# Designing a minibinder against an Aeromonas Gfo/Idh/MocA family protein

The target is a Gfo/Idh/MocA family protein from Aeromonas.

Target sequence: MQQRSSDQPLRWGIAGAGAIARRFCQDVNGHASDSRVVAIAARDQARAQDFADEQGLPHAHGSYQALAESPEVEAVYVAVIHPEHAALIELMLLAGKHVLVEKPAVTRVVDWDRLV

Starting binder: DEYDILYYIALGKINGNRYKYVAEKKNGHFTIYKVDDDDDLVLVKENLSFKELIEEITKIFKAFLDKLKQ

Backbone model:
Amino acid sequence: MQQRSSDQPLRWGIAGAGAIARRFCQDVNGHASDSRVVAIAARDQARAQDFADEQGLPHAHGSYQALAESPEVEAVYVAVIHPEHAALIELMLLAGKHVLVEKPAVTRVVDWDRLV
Amino acid sequence: DEYDILYYIALGKINGNRYKYVAEKKNGHFTIYKVDDDDDLVLVKENLSFKELIEEITKIFKAFLDKLKQ
């Protein structure tokens, strides 16, 4: 009997093409059936494309704005360590993306509320 | 002072005070909490691997995507 799982896998995009992003791709795409990484973004298209080729991702974006605008992406893993985390998180949230971030730019949990 | 990694989980287009979650890592395992309106942490699940944490976050995000598509 053919049965779609209750729903499509959650579609993740990643902001930042470094080692943290690579680990996330491997963990999600190798082991999770309810999520998949479909997109990568970096500030440089060539860097994003190299990452996508390496990890087998269908979409590569040369800007975080393009990731925020992508209809293929439902949630964003913020994998940059740059001090501009708060602006990136806000960009994704305003674009309607759910966000997962490790050690956000804000200093306390209560400060996170100002981003949403 | 042995604070582990914190993960912040925010929901797009949702008022920031309603469906926020935080996860912490301690001794190689994750615990995920819901943040209530007073910024107190309410336990959701503990002793998760990273894979299990992502599965929990995925369930949360998919539930809100279904609501947003009304």
């Amino acid at each position: 009997m053919q049965q779609r799982s209750s729903d499509q896998p959650l579609r993740w995009g990643i902001a930042g093409a470094g080692a943290i992003a690579r680990r996330f791709c491997q963990d999600v795409n190798g082991h999770a059936s309810d999520s998949r990484v479909v997109a990568i973004a970096a500030r440089d298209q060539a860097r994003a494309q190299d990452f996508a080729d390496e990890q087998g991702l269908p979409h590569a974006h040369g800007s975080y704005q393009a990731l925020a605008e992508s209809p293929e992406v439902e949630a964003v893993y913020v994998a940059v360590i740059h001090p501009e985390h708060a602006a990136l998180i806000e960009l994704m949230l305003l674009a309607g993306k759910h966000v997962l971030v490790e050690k956000p730019a804000v200093t306390r949990v209560v400060d996170w509320d100002r981003l949403v | 002072d042995e604070y582990d990694i914190l993960y912040y989980i925010a929901l797009g287009k949702i008022n920031g005070n309603r469906y926020k979650y935080v996860a912490e890592k301690k001794n190689g395992h994750f615990t995920i909490y819901k943040v209530d309106d007073d910024d107190d942490l309410v336990l959701v699940k503990e002793n998760l691997s990273f894979k299990e944490l992502i599965e929990e976050i995925t369930k949360i995000f998919k539930a809100f995507l279904d609501k947003l598509k009304q």

Nothing here is measured in a lab: all structures and outcomes are computed predictions.

## The binder's helix and first strand

What does F to Y at position 61 do? In the binder's helix, F61 nestles among target L10, W12, A75 and H98, with a backbone hydrogen bond to H98.

Result: The variant ranks far lower and cannot be placed reliably on the target. The added hydroxyl may be hard to bury in this largely nonpolar pocket.

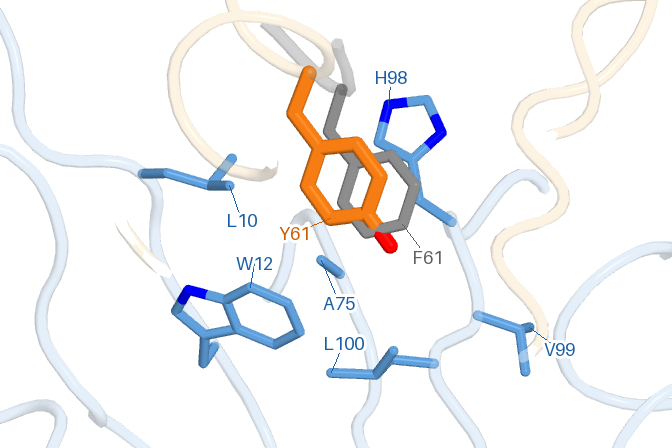
F to Y at position 61 near target L10, W12, A75 and H98, with the old side chain gray, the new one orange and target residues blue. Throughout, dashed lines are the polar contacts of just the one model drawn; some don't hold up in repeat predictions, and the text doesn't count them.

How about A to Y at position 10 with F to N at position 61? Binder A10, in the first strand, touches target L93 and pairs its backbone with target V99, while F61 fills the pocket.

Result: The pair ranks far lower, with no dependable binding mode. Losing the ring at 61 could be enough, but the effects cannot be separated.

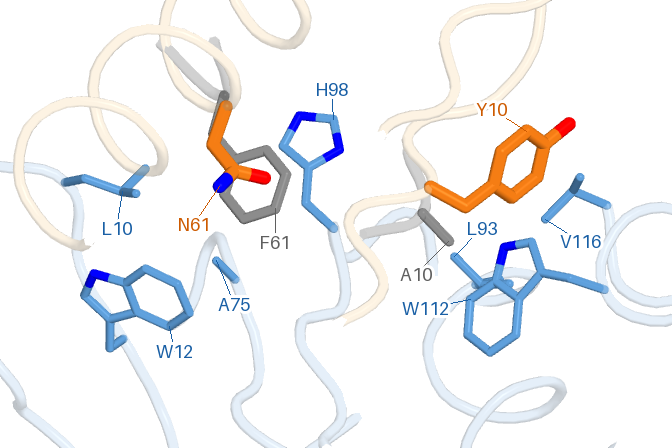
A to Y at position 10 and F to N at position 61, laid onto the earlier pose near target L10, W12, L93 and H98.

Is there room for I to W at position 9? This first-strand isoleucine only grazes target V99 and L100.

Result: The design ranks lower, and its placement is uncertain. Tryptophan may be too bulky beside the paired strands.

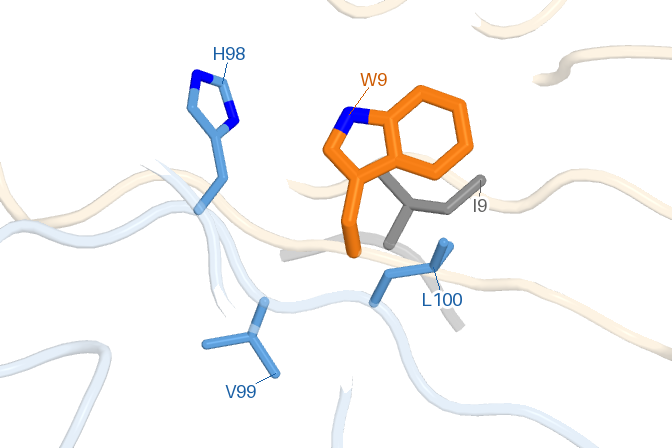
I to W at position 9, with target H98, V99 and L100.

## The binder's sheet and neighboring helix

What comes of V to I at position 22? The valine, on the binder's second strand, rests against target V109.

Result: The ranking is about the same, so valine stays. Isoleucine touches target W112 instead, apparently trading one hydrophobic contact for another.

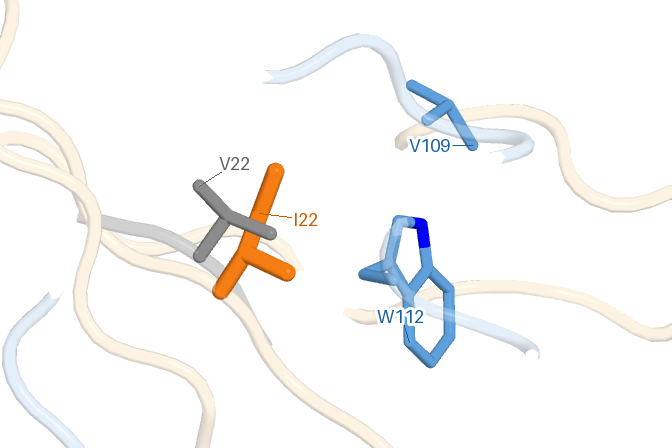
V to I at position 22, with target V109 and W112.

What if Y to R at position 7 accompanies I to G at position 57? Binder Y7 lies against target L100 and E102, and the helix's I57 meets target W12 and L100.

Result: Much lower is where this variant ranks, without a trustworthy pose. Both substitutions remove nonpolar cover from target L100, and glycine may also loosen the helix.

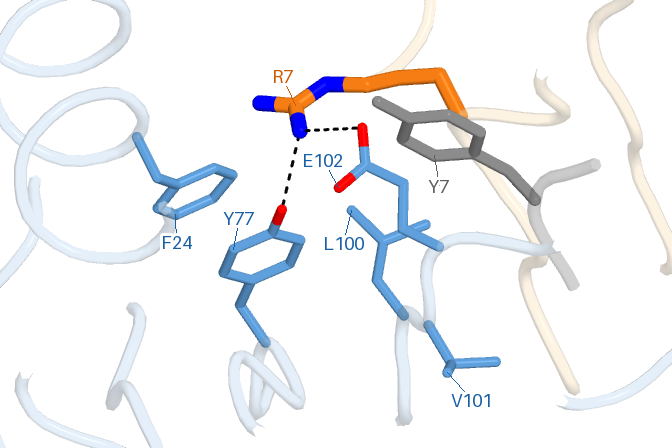
Y to R at position 7, with target Y77, L100 and E102.

How does L to D at position 11 fare with K to Y at position 62? Binder L11 touches target H98. Binder K62 leans on target L10, hydrogen bonds to the backbone of Q8 and forms a salt bridge with D34.

Result: This step ranks far lower and yields no convincing complex. Losing the leucine's packing, the lysine's charge or both could be responsible.

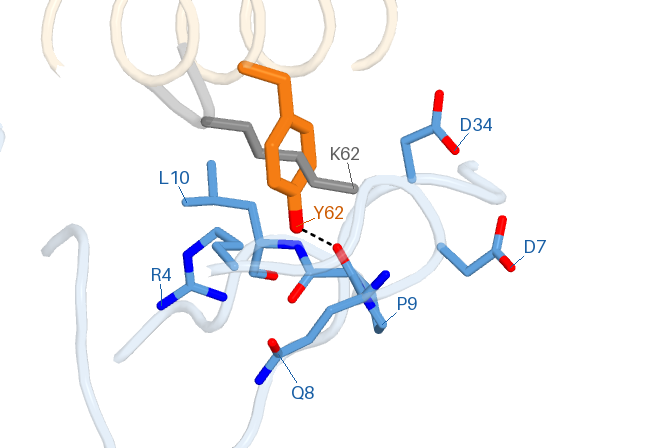
K to Y at position 62, with target Q8, L10 and D34.

What about Y to L at position 7 plus F to E at position 50? Binder Y7 covers target L100 and E102, while F50, in the helix, sits against target F24 and D27.

Result: The combination ranks lower, its docking unresolved. Glutamate could be repelled by target D27, though the lost ring at 7 may matter too.

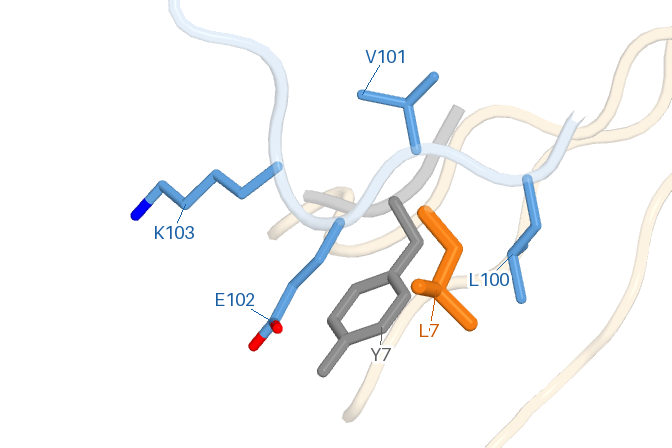
Y to L at position 7, with target L100 and E102.

## Along the helix face

Does K to N at position 51 matter? The binder's lysine rests against target H31.

Result: The ranking hardly moves, and the parent sequence is kept. Asparagine also touches H31, suggesting that this contact needs neither length nor charge.

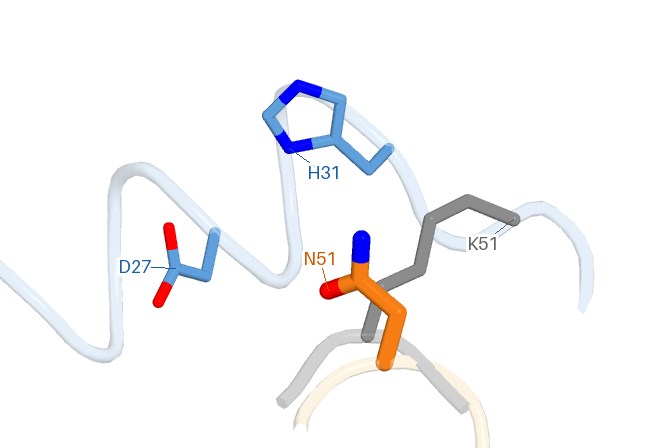
K to N at position 51, with target D27 and H31.

What happens with F to W at position 61? This enlarges the ring held among target L10, W12, A75 and H98.

Result: Tryptophan ranks lower and leaves the pose in doubt. The drop is smaller than with tyrosine, but the pocket seems sized for phenylalanine.

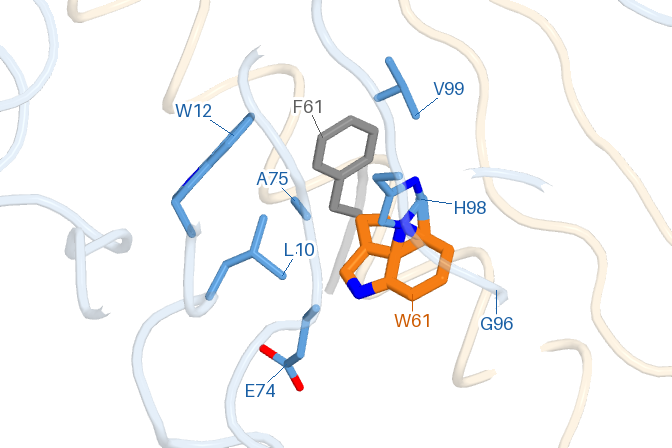
F to W at position 61, with target L10, W12, A75 and H98.

And F to E at position 61? An acid replaces the phenylalanine in that same pocket.

Result: It ranks far lower, with no reliable placement. Burying a charge is probably costly, and the substitutions here together point to a preference for a plain nonpolar ring.

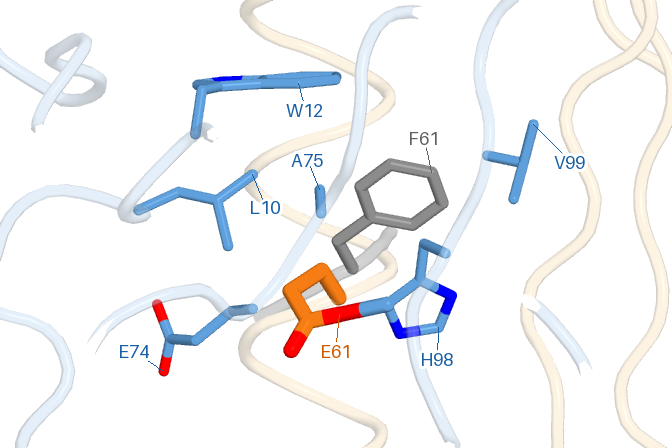
F to E at position 61, with target L10, W12, E74 and H98.

## The strand pairing and its surroundings

What does A to I at position 10 bring? The binder's alanine touches target L93 and shares backbone hydrogen bonding with target V99.

Result: This design ranks higher and becomes the parent sequence. I10 keeps those contacts and reaches target W112, which binder K20 now touches too. Binder Y8 gains packing with target V101, and L6 replaces I5 against target E102. Isoleucine suits a strand and likely fills hydrophobic space that alanine leaves empty.

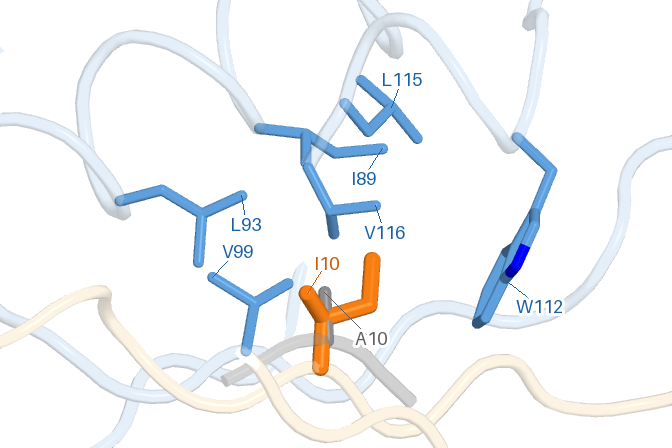
A to I at position 10, with target I89, L93, V99 and W112.

How does Y to R at position 7 do alone? The parent's tyrosine lies across target L100 and E102.

Result: Arginine ranks lower, despite forming a salt bridge with E102. Backbone bonds to target K103 and V101 pass from binder L6 and Y8 to R7 and I9, so the strand slips by one residue. The aromatic ring probably helps hold the original alignment.

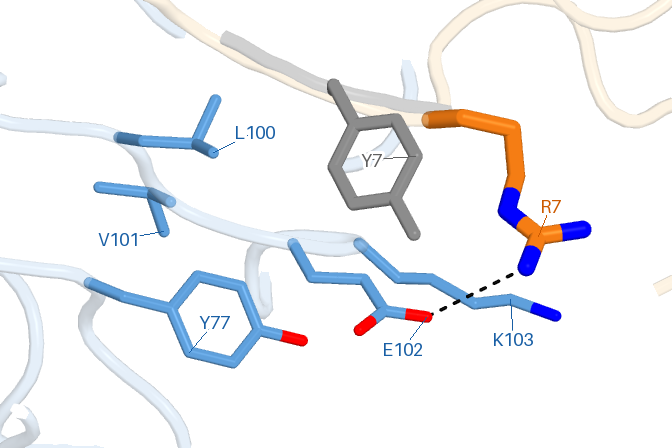
Y to R at position 7, with target L100, E102 and K103.

What follows from L to A at position 6 with L to D at position 65? Binder L6 touches target E102 and pairs its backbone with K103. In the helix, L65 meets target E74 and H98.

Result: Together they rank higher, and both enter the parent sequence. A6 keeps the backbone bond but gives up the E102 contact. D65 stays against H98 and hydrogen bonds to it, perhaps offsetting the like charge of nearby E74. Neither substitution can be credited alone.

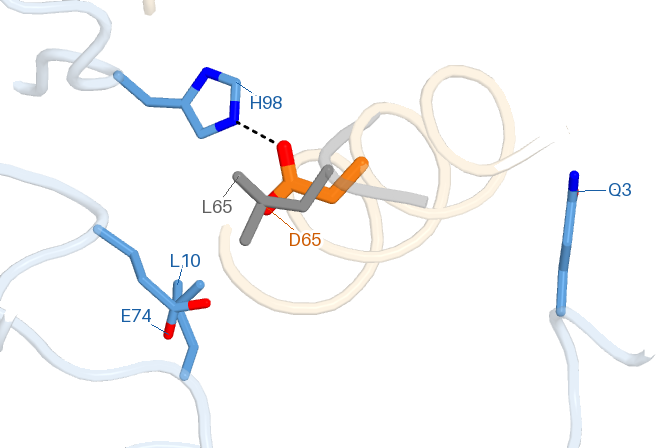
L to D at position 65, with target E74 and H98.

What is the effect of Y to F at position 7? This removes the hydroxyl from the ring touching target L100 and E102.

Result: Phenylalanine ranks higher and is carried forward. It keeps those partners, while binder R18 gains contact with target L115 and binder G12 loses its backbone bond to H98. The contacts do not clearly explain the gain, though a less polar ring may suit L100.

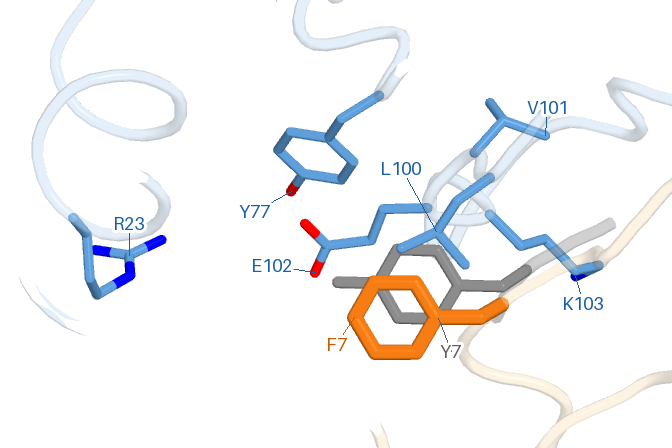
Y to F at position 7, with target L100 and E102.

What about Y to E at position 8 with E to D at position 55? Binder Y8 pairs its backbone with target V101 and spreads over V101, K103, V109, V110 and W112. Binder E55 just brushes target D34.

Result: The variant ranks lower. E8 keeps the backbone bond and forms a salt bridge with K103, but abandons the hydrophobic patch, and D55 has no lasting target contact. Binder G12 regains its bond to H98, while I10 loses target W112 and R18 loses target L115 and V116. The missing ring is the likelier cause, though it is not isolated.

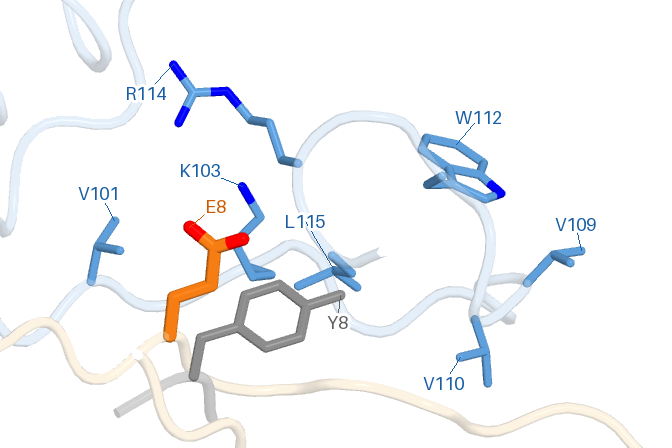
Y to E at position 8, with target V101, K103, V109, V110 and W112.

How does G to P at position 12 play out? This first-strand glycine has no consistent target contact in the parent sequence.

Result: Proline ranks lower. It touches target G96, K97 and H98, but binder R18 loses target L115 and binder F50 loses target F24. Its rigid backbone may distort the strand and shift the binder.

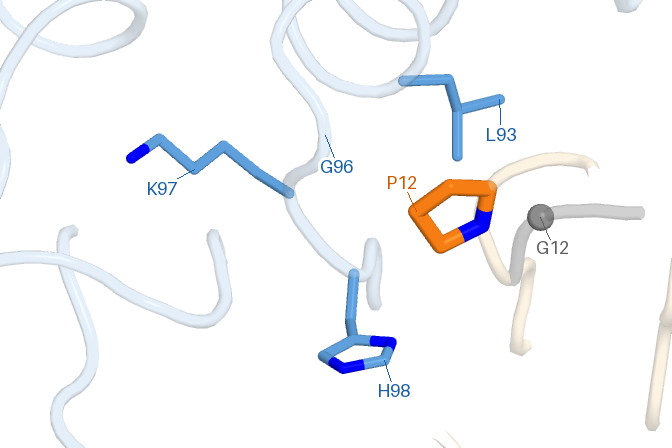
G to P at position 12, with target G96, K97 and H98.

## What this target wants

The best design carries A6, F7, I10 and D65. It ranks far higher than the start, with a confidently predicted interface.

Final binder: DEYDIAFYIILGKINGNRYKYVAEKKNGHFTIYKVDDDDDLVLVKENLSFKELIEEITKIFKAFDDKLKQ

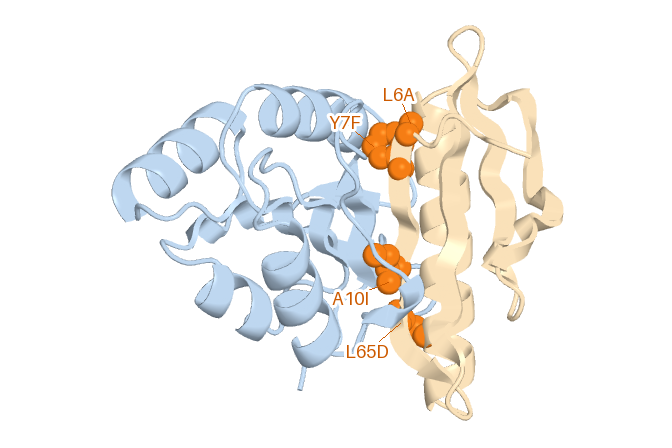
The final complex, with the target pale blue, the binder pale orange and the side chains that differ from the start as orange spheres.

The predictions favor a binder strand whose positions 6, 8 and 10 pair with the backbone of target K103, V101 and V99. Along it, they prefer phenylalanine at 7 over target L100, and isoleucine at 10 against target I89, L93 and W112. Tyrosine at 8 appears worth keeping for the patch around target V109 and W112.

On the helix, the clearest preference is phenylalanine at 61, among target L10, W12, A75 and H98. Binder F50, I57 and K62 also carry contacts, although each changes only alongside another substitution. Aspartate at 65, favored together with alanine at 6, meets target H98 and forms a salt bridge with target R4 in the final model. Positions 22 and 51 tolerate the substitutions tried.

The predictions disfavor polar or larger side chains at 61, tryptophan at 9, proline at 12, and giving up the strand's aromatic packing for a salt bridge.